Engineer: The target is a helix-turn-helix domain protein from Bacillales, possibly just one domain of it: MVFSEVIKKALETNGITPSELARKTGYSAQYIGDVLKGHRRWNETTLTKACDVLGLEIVIVQKPNADKVS
The starting nanobody, numbered sequentially, is: QVQLQESGGGLVQPGGSLTLSCAASGYTGRVVANGWFRQAPGKENEGVAAIDIDLGILTYADSVKGRFTISRDNAKDTVYLRMNSLKPEDTAIYYCASDIEHDETGEIEVYWGQGTQVTVSS

Modelled complex:
Amino acid sequence: MVFSEVIKKALETNGITPSELARKTGYSAQYIGDVLKGHRRWNETTLTKACDVLGLEIVIVQKPNADKVS
Amino acid sequence: QVQLQESGGGLVQPGGSLTLSCAASGYTGRVVANGWFRQAPGKENEGVAAIDIDLGILTYADSVKGRFTISRDNAKDTVYLRMNSLKPEDTAIYYCASDIEHDETGEIEVYWGQGTQVTVSS
Repeated sequence: MVFSEVIKKALETNGITPSELARKTGYSAQYIGDVLKGHRRWNETTLTKACDVLGLEIVIVQKPNADKVS
Repeated sequence: QVQLQESGGGLVQPGGSLTLSCAASGYTGRVVANGWFRQAPGKENEGVAAIDIDLGILTYADSVKGRFTISRDNAKDTVYLRMNSLKPEDTAIYYCASDIEHDETGEIEVYWGQGTQVTVSS
């Protein structure tokens, strides 16, 4: 998963463990481990909190009428 | 076989601009995310910018905020990194990565390009 790689690289740069990320974001270590391993997909809330901890800028783009084109 | 091909790297002076491209081919399915990563000499690999297509989320490393823009052309299956106000510390090999959901398996796998060199020097 691309975002799992993004977050893993940022953990290394910041010297933060996955367990520390879990504590700082308020998620369980199991849940953080699952998304980092690619067993779960990142959602907006989890990704935003992880980015805040790790000093990554996040931009949320409102999707145009995507449900009408699926 | 899935192929990711980066292009657009080169030598540029400080303050200059470059746009990197990464074209994906050789799969049946869809791209669900793209990312740009870089490796500077003697440094760890780092994430530069990424896009989650389903969520509509972009991320940037703080060091490139306001200078780099990730974008995507869905019709060409190509992701871009527009790099402005380039600094010597941006010198690195830049790699693209893509999450591809395969039609036959429904599984998402990450693929990596070969890298393109960006050198910012006077």

Analyst: Every structure and outcome here is a computed prediction, not a laboratory measurement.

Engineer: What does G to R at position 56 do? This CDR2 glycine makes a backbone hydrogen bond with target V61.

Analyst: The prediction is about level, so the starting design remains the template. Arginine keeps the bond and adds side-chain contact with V61, but binder D52 loses its salt bridge to target R41, perhaps offsetting that.

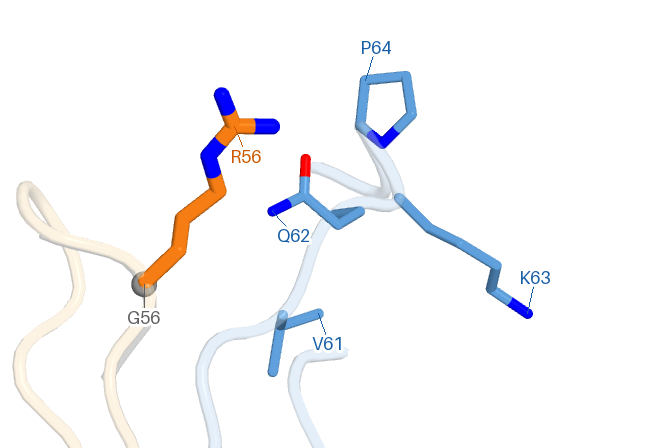
G to R at position 56 near target V61 and K63, with the old side chain gray, the new one orange and target residues blue. In every panel, a dashed line is a polar contact in that particular model; a bond that most other predictions lack is treated as absent in the text.

Engineer: And L to Y at position 55, where CDR2 rests against target N43?

Analyst: That is expected to be a weaker binder. Tyrosine still meets N43, but binder F37 loses target K9 and binder I108 loses target R41. The larger ring may shift the fit.

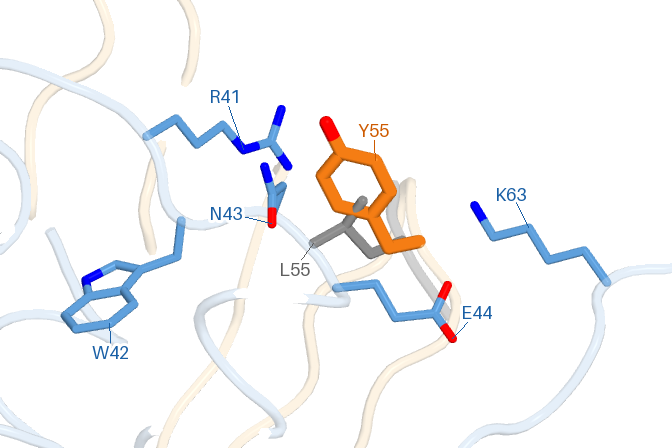
L to Y at position 55, beside target N43.

Engineer: What about I to R at position 108? This CDR3 isoleucine lies against target M1 and R41.

Analyst: The mutant comes out far behind in the prediction, with no reliable placement on the target. Repulsion from R41 might contribute on this template, but there are no contacts to judge by.

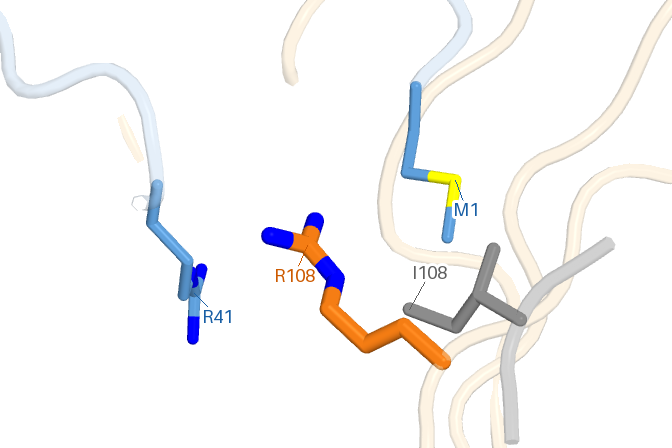
I to R at position 108, with target M1 and R41.

Engineer: Take D to S at position 54 with L to S at position 55. In CDR2, D54 forms a salt bridge with target R41, and L55 contacts N43.

Analyst: A much weaker binder is expected. S54's backbone hydrogen-bonds to target K63, which S55 only grazes, and binder I57 loses target L47. Two small serines probably cannot replace the charge pair and the leucine's bulk.

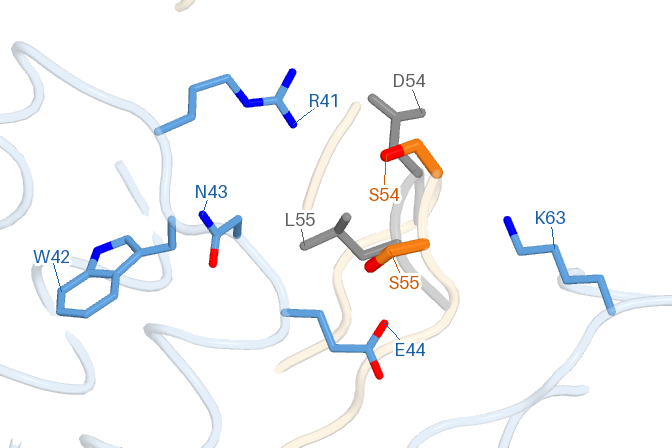
Serines at positions 54 and 55, with target R41, N43 and K63.

Engineer: How about G to Y at position 35 in CDR1 and S to Y at position 98 in CDR3? Both old residues just brush target V2.

Analyst: This falls far behind, and the prediction settles on no dependable complex. There may be too little room for one or both rings.

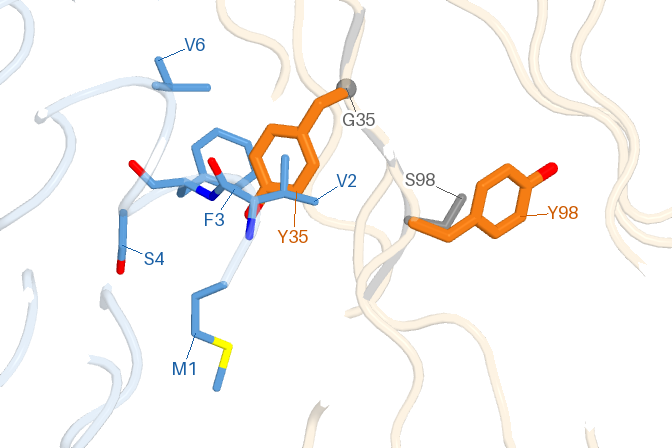
Tyrosines at positions 35 and 98, laid onto the template's pose near target V2 and F3.

Engineer: Suppose G to R at position 56 comes with V to E at position 110. G56 bonds to target V61's backbone, while V110 in CDR3 has only glancing contact with M1 and V2.

Analyst: The pair comes out ahead in the prediction and becomes the template. R56 keeps the backbone bond. E110 lies against target M1 and hydrogen-bonds to its backbone, despite the like charge of target E5 nearby. Since R56 alone makes no difference, the gain probably comes from E110 or the combination.

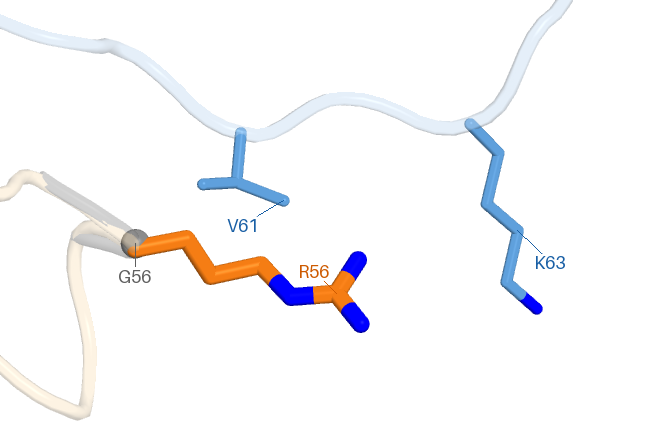
G to R at position 56, with target V61 and K63.

Engineer: Then G to T at position 35, which skims target V2, with E to Y at position 110, which holds M1?

Analyst: The predicted result is far poorer, with no trustworthy pose. Threonine may crowd position 35, or losing the glutamate's hydrogen bond may hurt; the pair cannot separate these.

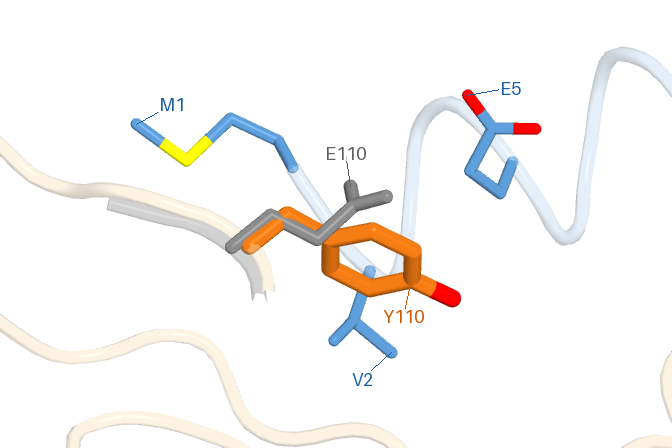
E to Y at position 110, laid onto the template's pose near target M1, V2 and E5.

Engineer: What of R to K at position 30 and E to L at position 110? R30 in CDR1 sits near the like-charged target R41, and E110 bonds to M1.

Analyst: They draw level in the prediction, so the template stays. K30 makes no lasting contact, and L110 settles against target V2 and E5. That packing may compensate for the lost hydrogen bond, so glutamate does not look indispensable.

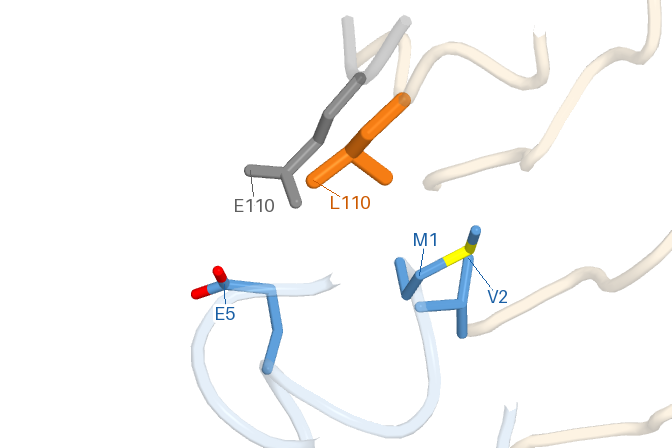
E to L at position 110, with target M1, V2 and E5.

Engineer: Consider L to M at position 58 and T to M at position 59, both in CDR2. L58 pairs backbones with target V59 and touches V61; T59 touches F3.

Analyst: This is expected to be a stronger binder, and both edits join the template. M58 keeps its contacts and adds packing on V59. M59 reaches target F3, V6, I7, C51 and L56. A long, flexible, nonpolar side chain plausibly fills this hydrophobic pocket better than threonine, though either edit may contribute.

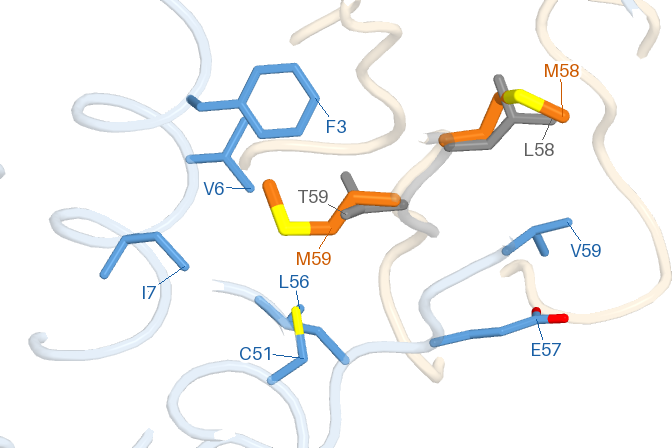
Methionines at positions 58 and 59, with target F3, V6, I7, C51, L56 and V59.

Engineer: And M to N at position 59, within that pocket?

Analyst: It drops far behind in the prediction. Asparagine hydrogen-bonds to target E57's backbone but retains only F3 from the pocket, and binder Y60 loses its backbone bond to E57. This single edit suggests that the pocket needs nonpolar bulk.

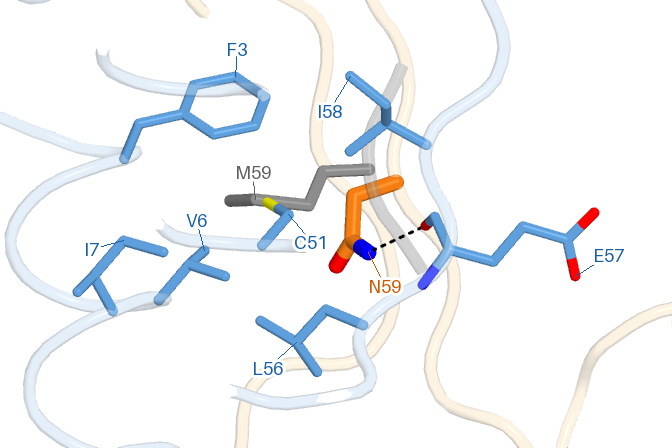
M to N at position 59, with target F3, V6, I7, C51, L56 and E57.

Engineer: What about A to L at position 50 with D to S at position 99? A50 in CDR2 touches target F3. D99 in CDR3 contacts M1 and V2, hydrogen-bonding to V2's backbone.

Analyst: Expect a far weaker binder, for which no convincing arrangement emerges. Leucine could crowd F3, and serine may be too short to make the bond.

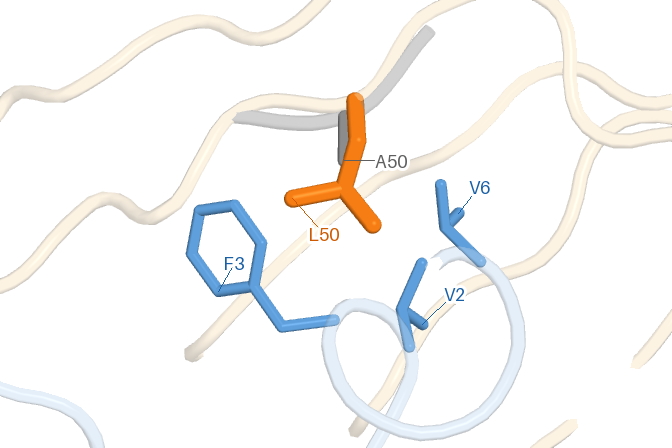
A to L at position 50, with target V2, F3 and V6.

Engineer: How does I to R at position 108 fare on the current template, where isoleucine touches only target M1?

Analyst: Here it comes out ahead in the prediction and is carried forward. Arginine lies against both M1 and target R41, despite sharing R41's charge. Its reach may help, but the contacts don't explain the reversal from the starting design. The effect apparently depends on the other edits.

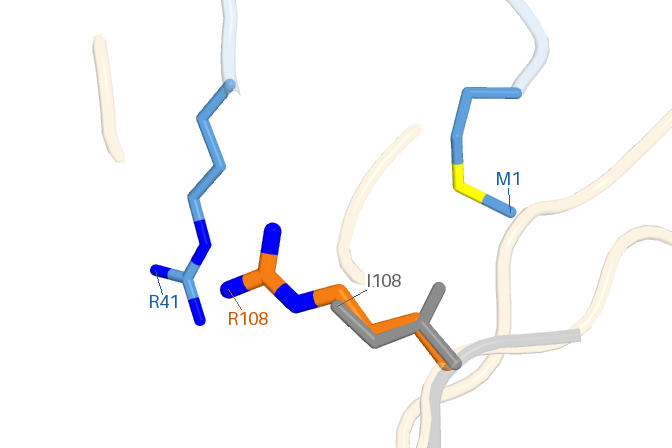
I to R at position 108, beside target M1 and R41.

Engineer: Take G to A at position 35, which grazes target V2, with D to S at position 99, which bonds to V2's backbone.

Analyst: The prediction puts it far behind the template. A35 now presses on V2, but S99 loses both the hydrogen bond and M1, and binder A33 loses target F3. A loosened hold on the target's N-terminus is a likely cause.

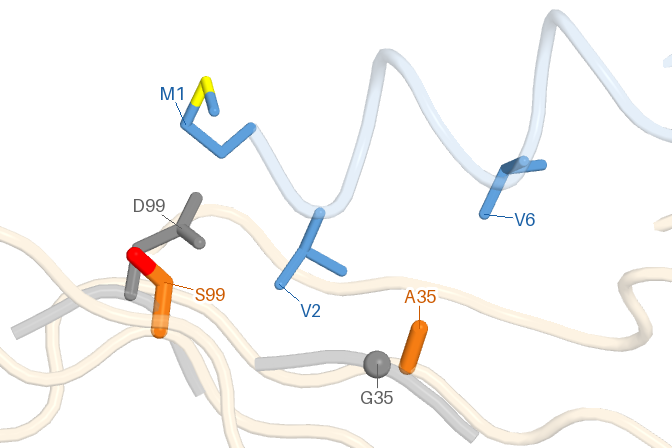
Alanine at position 35 and serine at position 99, with target M1, V2 and V6.

Engineer: What about R to I at position 108 and E to H at position 110? R108 contacts target M1 and R41, and E110 bonds to the backbone of M1 and V2.

Analyst: Predicted binding is much weaker. I108 keeps only M1. H110 touches M1, V2 and E5 but makes neither backbone bond. Losing those bonds along with the R41 contact may account for it.

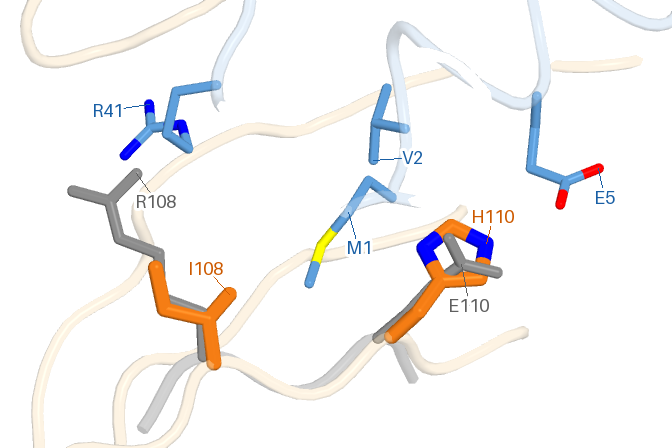
Isoleucine at position 108 and histidine at position 110, with target M1, V2, E5 and R41.

Engineer: And G to D at position 35, beside target V2, with I to M at position 57? I57 in CDR2 nestles against target E44, L47, I58 and I60.

Analyst: This mutant lands far behind, without a credible predicted pose. Aspartate may bury a charge in a tight spot, or methionine may fit less well than branched isoleucine.

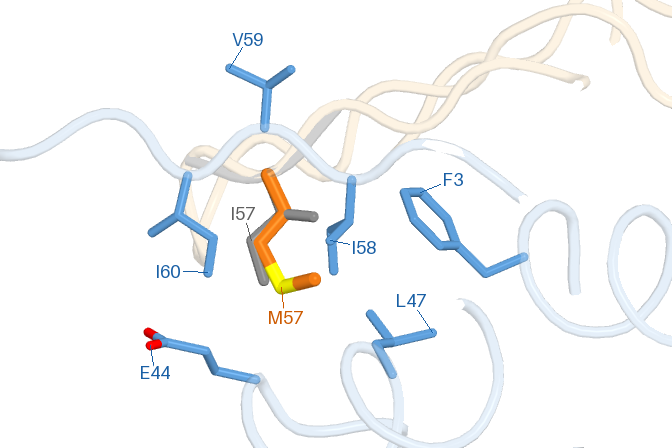
I to M at position 57, laid onto the template's pose near target E44, L47, I58 and I60.

Engineer: How about R to N at position 56 with A to S at position 97? R56 now has an extra hydrogen bond to target V61's backbone and touches V61 and K63. A97 in CDR3 skims V2.

Analyst: It is expected to be a weaker binder. N56 keeps the backbone pairing and V61 contact but loses the extra bond and K63, while S97 still only skims V2. Shorter reach at 56 may matter on this template, though serine could share the blame.

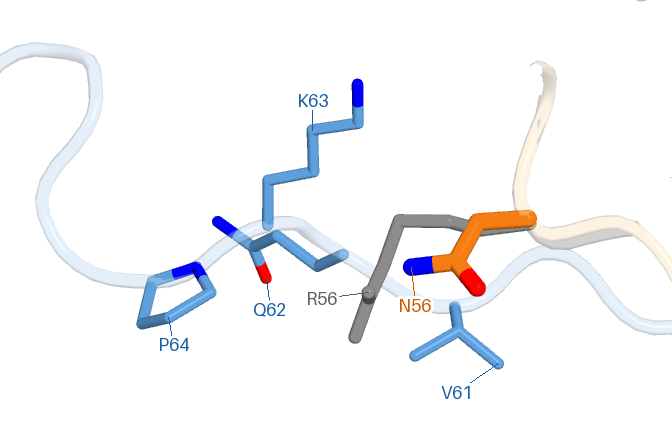
R to N at position 56, with target V61 and K63.

Engineer: And G to A at position 35 with D to Q at position 99? G35 brushes target V2, while D99 contacts M1 and bonds to V2's backbone.

Analyst: That comes out far behind in the prediction, with no well-defined complex. Glutamine is longer and uncharged, so it may miss the bond, and alanine may crowd the site.

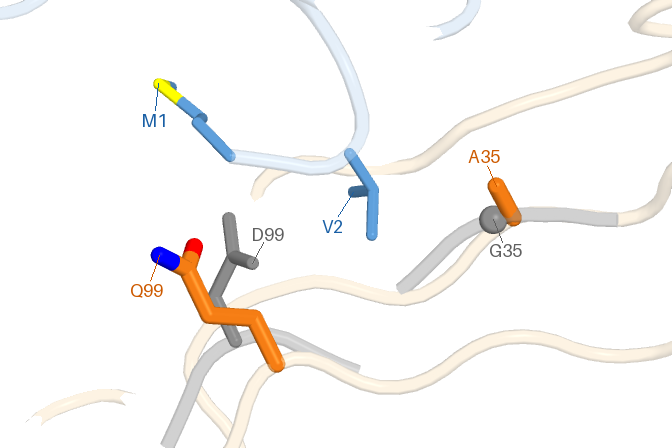
Alanine at position 35 and glutamine at position 99, with target M1 and V2.

Engineer: Which design is best overall?

Analyst: The current template, carrying R56, M58, M59, R108 and E110. Its modelled interface is confident, and it is expected to be a much stronger binder than the start: QVQLQESGGGLVQPGGSLTLSCAASGYTGRVVANGWFRQAPGKENEGVAAIDIDLRIMMYADSVKGRFTISRDNAKDTVYLRMNSLKPEDTAIYYCASDIEHDETGEREEYWGQGTQVTVSS

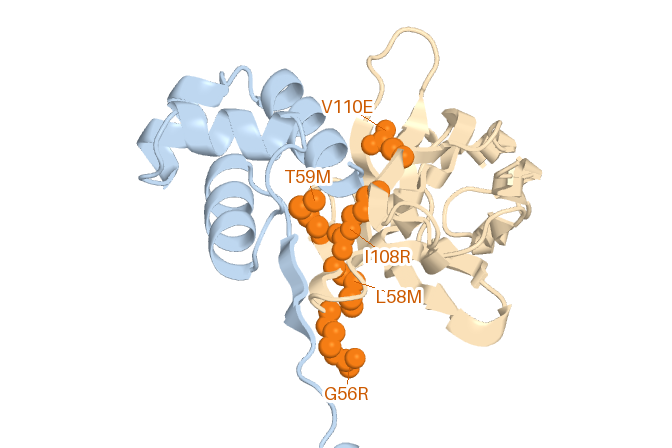
The final complex, with the target pale blue, the binder pale orange and side chains that differ from the start as orange spheres.

Engineer: What does this target want from a binder?

Analyst: The predictions favor backbone pairing of binder positions 56, 58 and 60 with target V61, V59 and E57. Alongside, they favor nonpolar side chains: isoleucine at 57 against target L47, I58 and I60, methionine at 58, and especially methionine at 59 in the pocket around target F3.

At the target's N-terminus, they favor aspartate at binder 99 and glutamate at 110 for backbone hydrogen bonds, though leucine at 110 holds level when paired with K30. Arginine is favored at 56 and 108, but only in the company of other edits.

They disfavor a short polar residue at 59, tyrosine at 55, and serines at both 54 and 55. Every mutant that replaces G35 or D99 falls far behind, so keeping both is the safer choice, although neither is ever changed alone.